# Interface mutations in a minibinder against an ANTAR domain-containing protein

Target, from an ANTAR domain-containing protein: MRQQEDSVHRIIALQQEVEQLKHAVVSHAVVDQAIGVVIAYAGVLPGTAWDVLKEVSQHTNTKLREVAEHIVQWPRCEWLPPEIRQALDSSVERHRHSPVPSGSVDAR

Starting binder, 65 residues: PPPPTEEELARAERAFQKAADAVGPDEEGVRYIFKAFAANAPGQPEMMALLKRLLMERIEKIRAQ

Predicted structure:
């Protein structure tokens, strides 16, 4: 009985968190969305994805929000400005070094 | 916009799971992945329902480890 009640409470709490994330997507930060795209593209942790975005912004002399806007639309439009794409891939490669086997990592 | 096809839903599920597998057992990373997928599915309640389910299942899996 207690295990089932704990599982139910965890599921309810998780459902509430998921609803809050949905609202955050609607009302918030294109940078957070771009972090998610970089994570999905490169298989990096959120802190690394943040560093990648900052490096791309710095190397292209483009405001961080503008870089993020391009990255968020990239999966749908299948296009990035060439300068942004080159900076992104270079930054990902510098960080793509496989730090530990405990995570799912690209062997390359 | 028309509702997503079964193939479109299946492709999104595979892409989500591949991205989630790549980040590993990191809840924050999986939540960011959800935000990215949700941002690319505007006005599609069936896709949003799928993404919410995938996120919930992944978080539960991570917490069960």
């Amino acid at each position: 009985m207690r295990q089932q009640e704990d599982s139910v409470h965890r599921i309810i709490a998780l459902q509430q968190e998921v609803e809050q994330l949905k609202h955050a997507v609607v009302s918030h930060a294109v940078v957070d969305q771009a972090i998610g795209v970089v994570i999905a593209y490169a298989g990096v942790l959120p802190g690394t994805a943040w560093d990648v975005l900052k490096e791309v912004s710095q190397h292209t002399n483009t405001k961080l929000r503008e870089v993020a806007e391009h990255i968020v639309q990239w999966p749908r439009c299948e296009w990035l400005p060439p300068e942004i794409r080159q900076a992104l891939d270079s930054s990902v490669e510098r960080h793509r070094h496989s730090p530990v086997p405990s995570g799912s990592v690209d062997a390359r | 916009p028309p509702p997503p096809t079964e193939e479109e839903l299946a492709r999104a599920e595979r892409a989500f799971q591949k991205a989630a597998d790549a980040v590993g057992p990191d809840e924050e990373g999986v939540r960011y992945i959800f935000k990215a997928f949700a941002a690319n599915a505007p006005g599609q309640p069936e896709m949003m329902a799928l993404l919410k389910r995938l996120l919930m299942e992944r978080i539960e899996k991570i917490r069960a480890q």

Binder helix 2 lay across the centre of the site, meeting target D32, I35, G36, I39 and P46 and reaching target V72, P75 and R76. Helix 1 met target I39 and A40, while helix 3 ran along target L14 and V18.

All structures and binding changes described here were predicted computationally, and none was observed experimentally. Each mutant was made from, and compared with, the best design so far, called the incumbent. Residues belong to the binder unless marked as the target's.

## 1. R31S, K35R, L55Y and E60R

Together, R31S, K35R, L55Y and E60R left predicted binding about unchanged, and the starting design remained the incumbent. The salt bridges from R31 to target E17 and from K35 to target D32 were lost. In a shifted pose, R60 paired with target E17, R35 lay against target A24 and S27, and Y55 hydrogen-bonded to target Q20. Gains and losses may have cancelled.

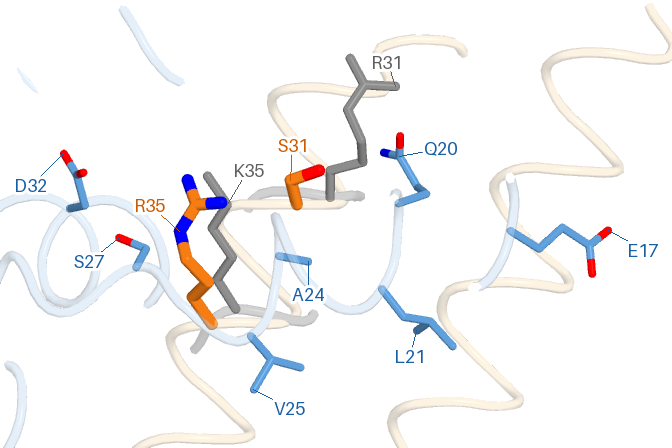
K35R and R31S near target E17, A24, S27 and D32, with old side chains in gray, new ones in orange and target residues in blue. Only one of the repeated predictions is pictured each time, with dashes for its possible hydrogen bonds; the discussion ignores those that don't recur across predictions.

## 2. Y32R

Y32R was a poorer predicted binder. The tyrosine, on helix 2, had rested against target D32, I35, I39 and P46, and the mutant could not be placed reliably. Although arginine could in principle pair with target D32, this mostly nonpolar patch probably suited an aromatic ring better.

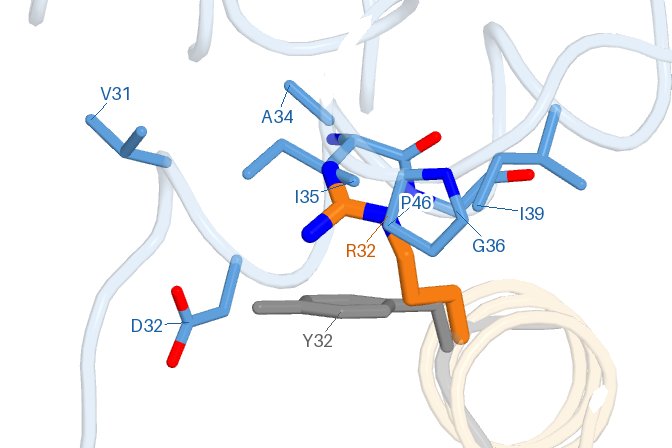
Y32R laid onto the incumbent's pose, with target D32, I35, I39 and P46.

## 3. A36G

A36G was predicted to bind better and became the incumbent. The alanine had pressed against target G36 and V37, which glycine only grazed. Elsewhere, A22 gained contact with target G43, while V23 and E28 lost their packing against target I39 and P46, respectively. Glycine usually costs helix stability, but removing the methyl group may have let helix 2 settle more comfortably against the target helix.

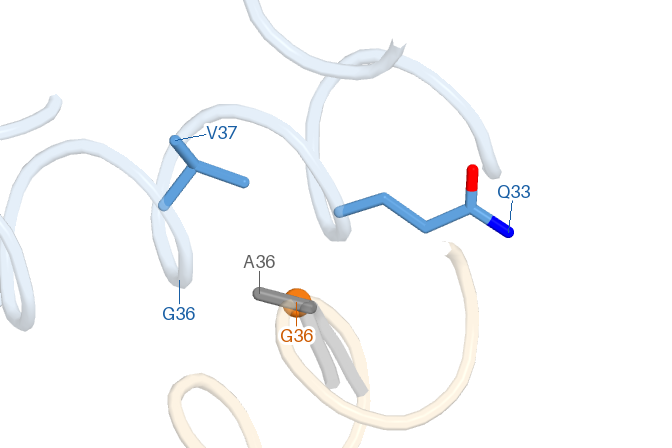
A36G beside target Q33, G36 and V37.

## 4. Y32W

The Y32W mutant was predicted to bind far worse. No dependable pose emerged to replace the tyrosine's contacts with target D32, I35, I39 and P46. Aromatic character alone thus seemed insufficient, and the larger indole may not have fitted the space.

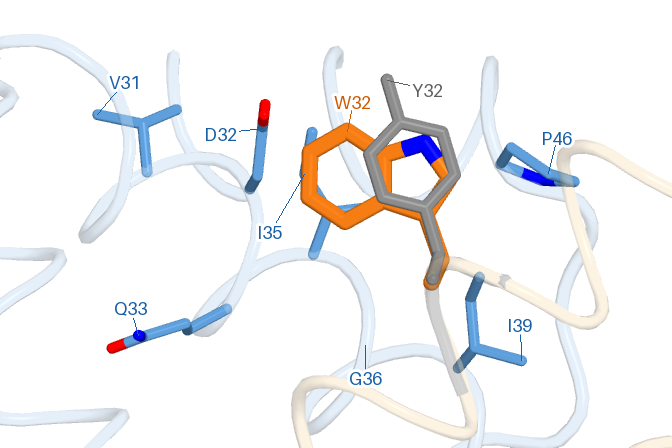
Y32W on the incumbent's pose, among target D32, I35, I39 and P46.

## 5. N40D

N40D gave a much poorer predicted binder. On helix 2, N40 had hydrogen-bonded to the backbone of target V72 and R76 and to the latter's side chain. The mutant's placement was uncertain. Aspartate is close to asparagine in shape but has no amide hydrogen to offer a backbone carbonyl, a loss that may have outweighed any attraction to target R76.

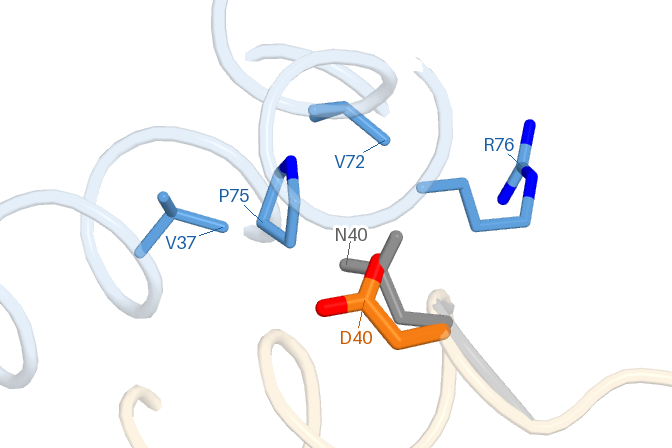
N40D on the incumbent's pose, near target V72, P75 and R76.

## 6. A19I

With A19I, the design was predicted to bind much worse. A19, on helix 1, had sat against target A40, and the mutant had no well-defined pose. Two facing alanines allow helices to approach closely, so a branched isoleucine plausibly held them apart.

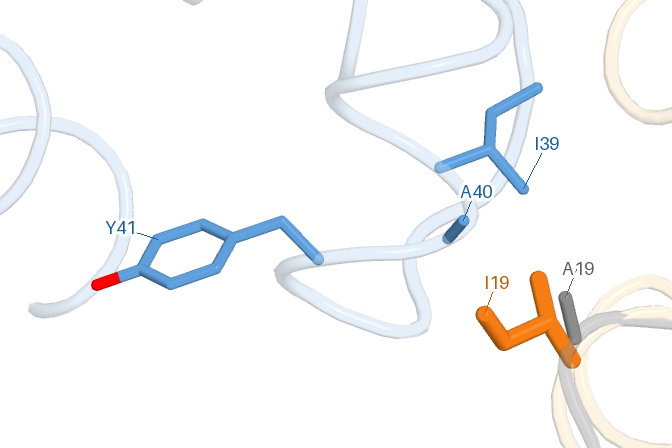
A19I overlaid on the incumbent's pose, facing target I39, A40 and Y41.

## 7. N40W

N40W was a far poorer predicted binder. The asparagine had combined hydrogen bonding with packing against target P75 and R76, whereas the tryptophan's contacts could not be established. Its rigid rings were probably too bulky to bring a donor to the backbone of target V72.

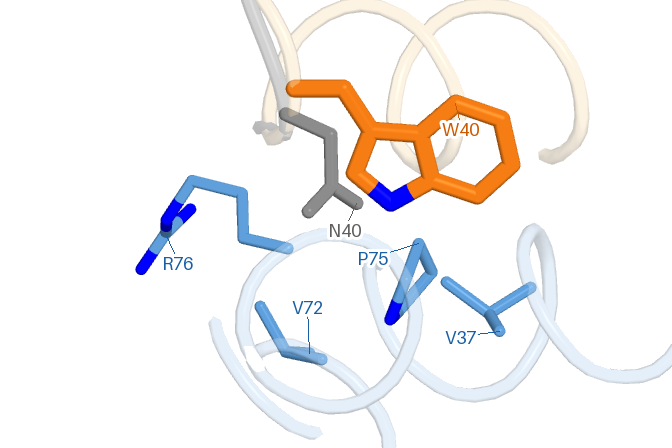
N40W laid onto the incumbent's pose, beside target V37, V72, P75 and R76.

## 8. N40V

The N40V mutant was predicted to bind far worse. It yielded no trustworthy pose, and valine's side chain cannot reproduce the hydrogen bonds to target V72 and R76. Because valine is compact, this result suggested that position 40 needed the amide's chemistry as well as its modest size.

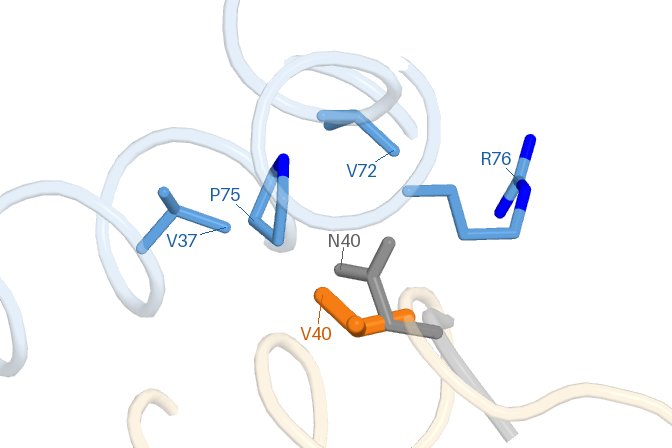
N40V on the incumbent's pose, with target V37, V72, P75 and R76.

## 9. G29A

G29A produced a far better predicted binder and joined A36G in the incumbent. The glycine, early in helix 2, had only brushed target I39 and P46. Alanine packed against target P46, and E28 regained contact with that proline, although A22 lost its packing against target G43. The methyl group probably filled a small nonpolar gap and may also have steadied the helix.

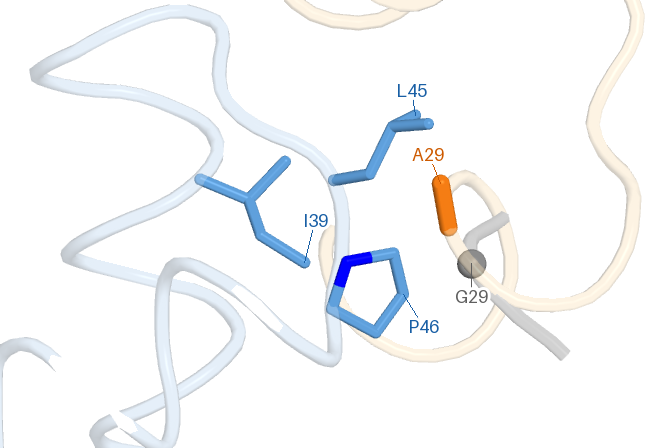
G29A next to target I39, L45 and P46.

## 10. N40Y

N40Y was predicted to bind much worse than the new incumbent. Tyrosine kept the contact with target P75 but lost the hydrogen bonds to target R76 and the backbone of target V72. As the other replacements here had suggested, packing seemed unable to substitute for the amide.

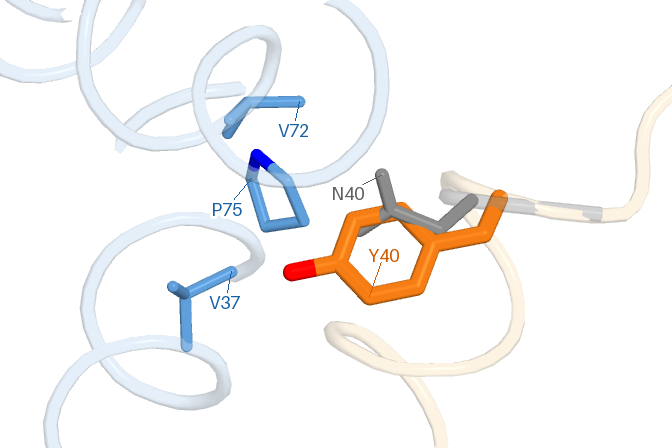
N40Y near target V37, V72 and P75, with the old binder laid onto the new pose.

## 11. A29R

A29R made the design a far poorer predicted binder. The alanine had nestled against target P46, and the arginine mutant could not be positioned with confidence. A space that suited a methyl group probably could not accommodate a long, charged side chain.

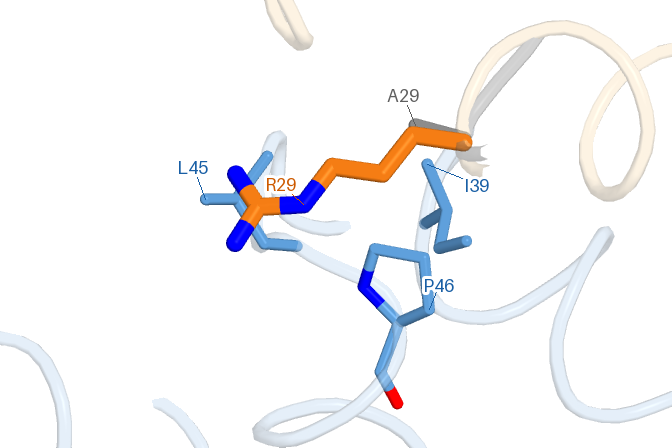
A29R overlaid on the incumbent's pose, beside target I39, L45 and P46.

## 12. Y32L, I33Y, K35F and N40F

The combination of Y32L, I33Y, K35F and N40F was predicted to bind far worse. It replaced two residues lying against target I39, the lysine paired with target D32 and the hydrogen-bonding asparagine, and no reliable pose remained. Given the other results at position 40, N40F may have been sufficient, but its effect was not isolated.

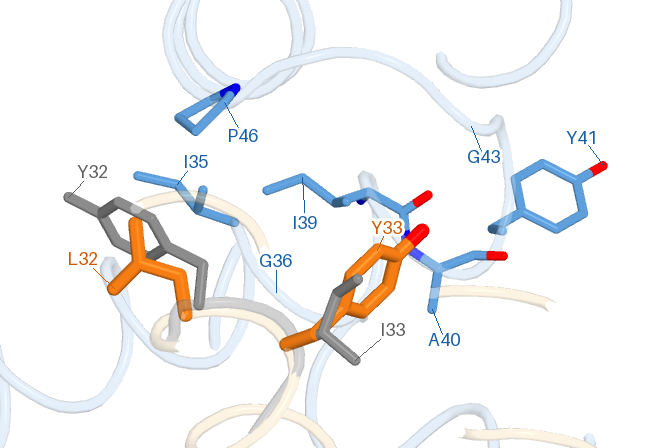
Y32L and I33Y on the incumbent's pose, with target I35, I39, A40 and P46.

## 13. D26N

D26N was a much poorer predicted binder. D26, in the loop before helix 2, had lain against target L45. The mutant adopted a different pose, in which N26 only skimmed target I39 and A40. The aspartate had formed no salt bridge with the target, and the contacts did not explain so large an effect.

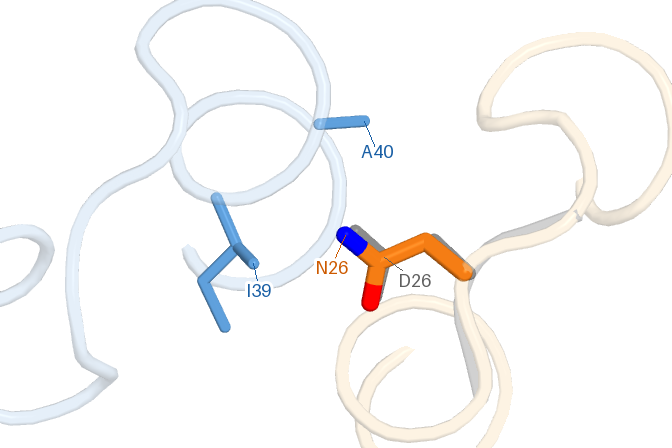
D26N near target I39 and A40, with the old binder laid onto the new pose.

## 14. A19V, D26P, A29G and I33L

The mutant carrying A19V, D26P, A29G and I33L was predicted to bind much worse. The original residues had met target A40, L45, P46 and I39, respectively, and the new arrangement was unresolved. A29G reversed a favorable mutation, and A19V added branching where isoleucine had fared badly, but the loss could not be apportioned.

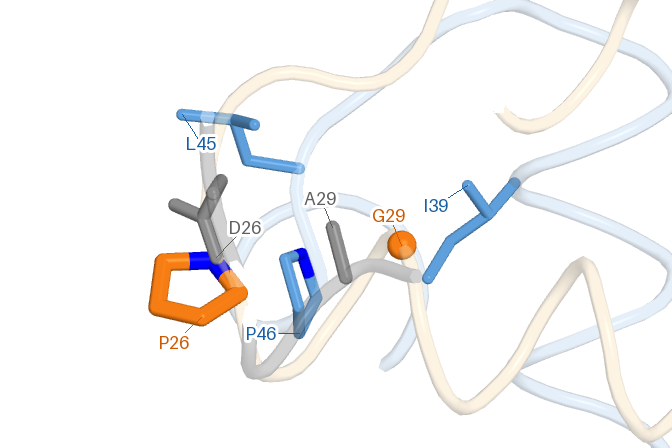
A29G and D26P on the incumbent's pose, near target I39, L45 and P46.

## 15. A29I, Y32R, I33V and K35E

A29I, Y32R, I33V and K35E together gave a far poorer predicted binder. Its placement on the target was uncertain. Y32R had been unfavorable alone in the starting design. In addition, isoleucine may have crowded target P46, and K35E turned the salt-bridge partner of target D32 into a like charge. Any of the mutations could have contributed.

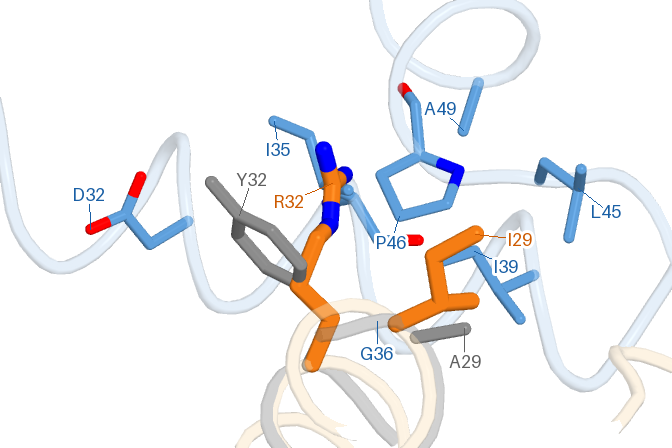
Y32R and A29I laid onto the incumbent's pose, with target D32, I35, I39 and P46.

## 16. A39D

A39D was predicted to bind far worse. On helix 2, A39 had packed against target Q33 while its backbone hydrogen-bonded to target R76. No dependable pose was found for the mutant. Aspartate may have been too large for this close contact, or its charge too costly to remove from water.

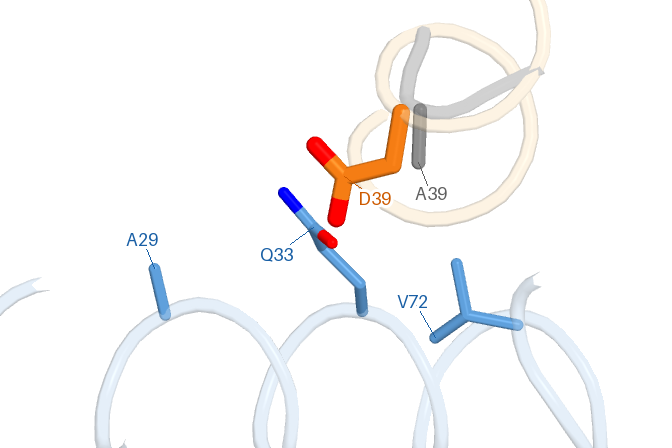
A39D on the incumbent's pose, facing target A29, Q33 and V72.

## 17. E28Y

The E28Y mutant was a poorer predicted binder. Glutamate and tyrosine both rested against target P46 from the early part of helix 2. The ring therefore gained no new steady partner, and the contacts left the decline unexplained.

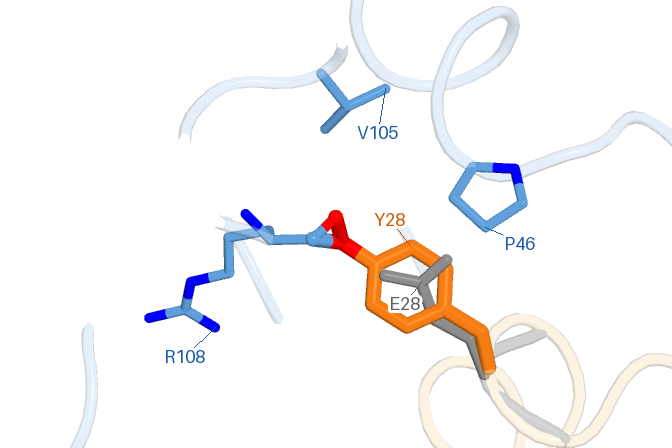
E28Y with target P46, V105 and R108, the old binder laid onto the new pose.

## 18. A22R, P25D, D26S and L51F

With A22R, P25D, D26S and L51F, the design was predicted to bind better and became the incumbent. A22, on helix 1, had scarcely reached target G43, whereas R22 packed against target A42 and G43 and hydrogen-bonded to the backbone of target Y41 and A42, despite the nearby positive charge of target R96.

S26 made only glancing contact with target L45, and neither D25 nor F51 engaged the target steadily. A39 and N40 lost their hydrogen bonds to target R76. Arginine's reach and its ability to donate to backbone carbonyls offered a plausible explanation for the gain, but A22R was not tested alone.

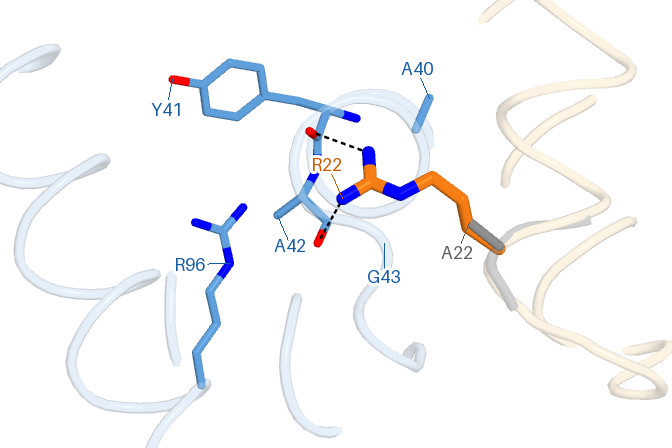
A22R near target Y41, A42, G43 and R96, with the old binder laid onto the new pose.

## 19. V23Y

V23Y was a much poorer predicted binder and was not kept. The valine, on helix 1, had lightly touched target I39, G43, V44 and L45, and the mutant could not be placed reliably. Those light contacts apparently did not mean that there was room for an aromatic ring beside the target loop.

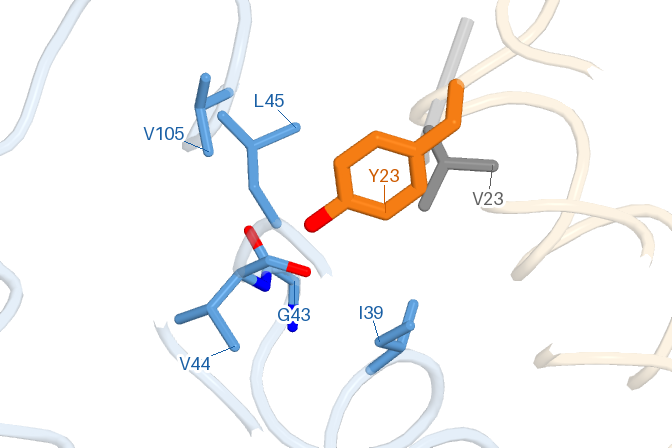
V23Y among target I39, G43, V44, L45 and V105.

## The best design and what the predictions favored

Mutant 18 was the best design overall and a far better predicted binder than the start, with a confidently modelled interface. It carried A22R, P25D, D26S, G29A, A36G and L51F.

Final sequence: PPPPTEEELARAERAFQKAADRVGDSEEAVRYIFKGFAANAPGQPEMMALFKRLLMERIEKIRAQ

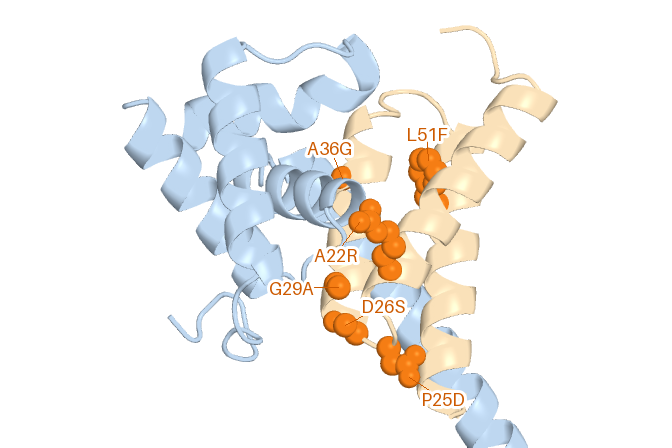
The final complex, with the target in pale blue, the binder in pale orange and side chains that differ from the start as orange spheres.

The predictions favored a closely fitted helix 2, with alanine at position 29 against target P46, tyrosine at 32 over target I35 and I39, and glycine at 36 opposite target G36 and V37. Position 40 preferred asparagine to every alternative tried. Its hydrogen bond to the backbone of target V72 persisted in the best design, whereas bonding to target R76 appeared dispensable. Alanine suited positions 19 and 39, and arginine at 22 was supported only as part of a group.

Around this core, the final model kept I33 against target I39 and the nonpolar L55, M56 and I59 along target L14 and V18. R31, K35 and K52 formed salt bridges with target E17, D32 and E19, respectively. None of these binder residues was tested individually.

The predictions disfavored E28Y and D26N for unclear reasons, although serine at 26 was accepted in combination. They argued most clearly against replacing Y32 or N40, and against adding bulk at 19 or 23 or a larger, charged side chain at 29 or 39.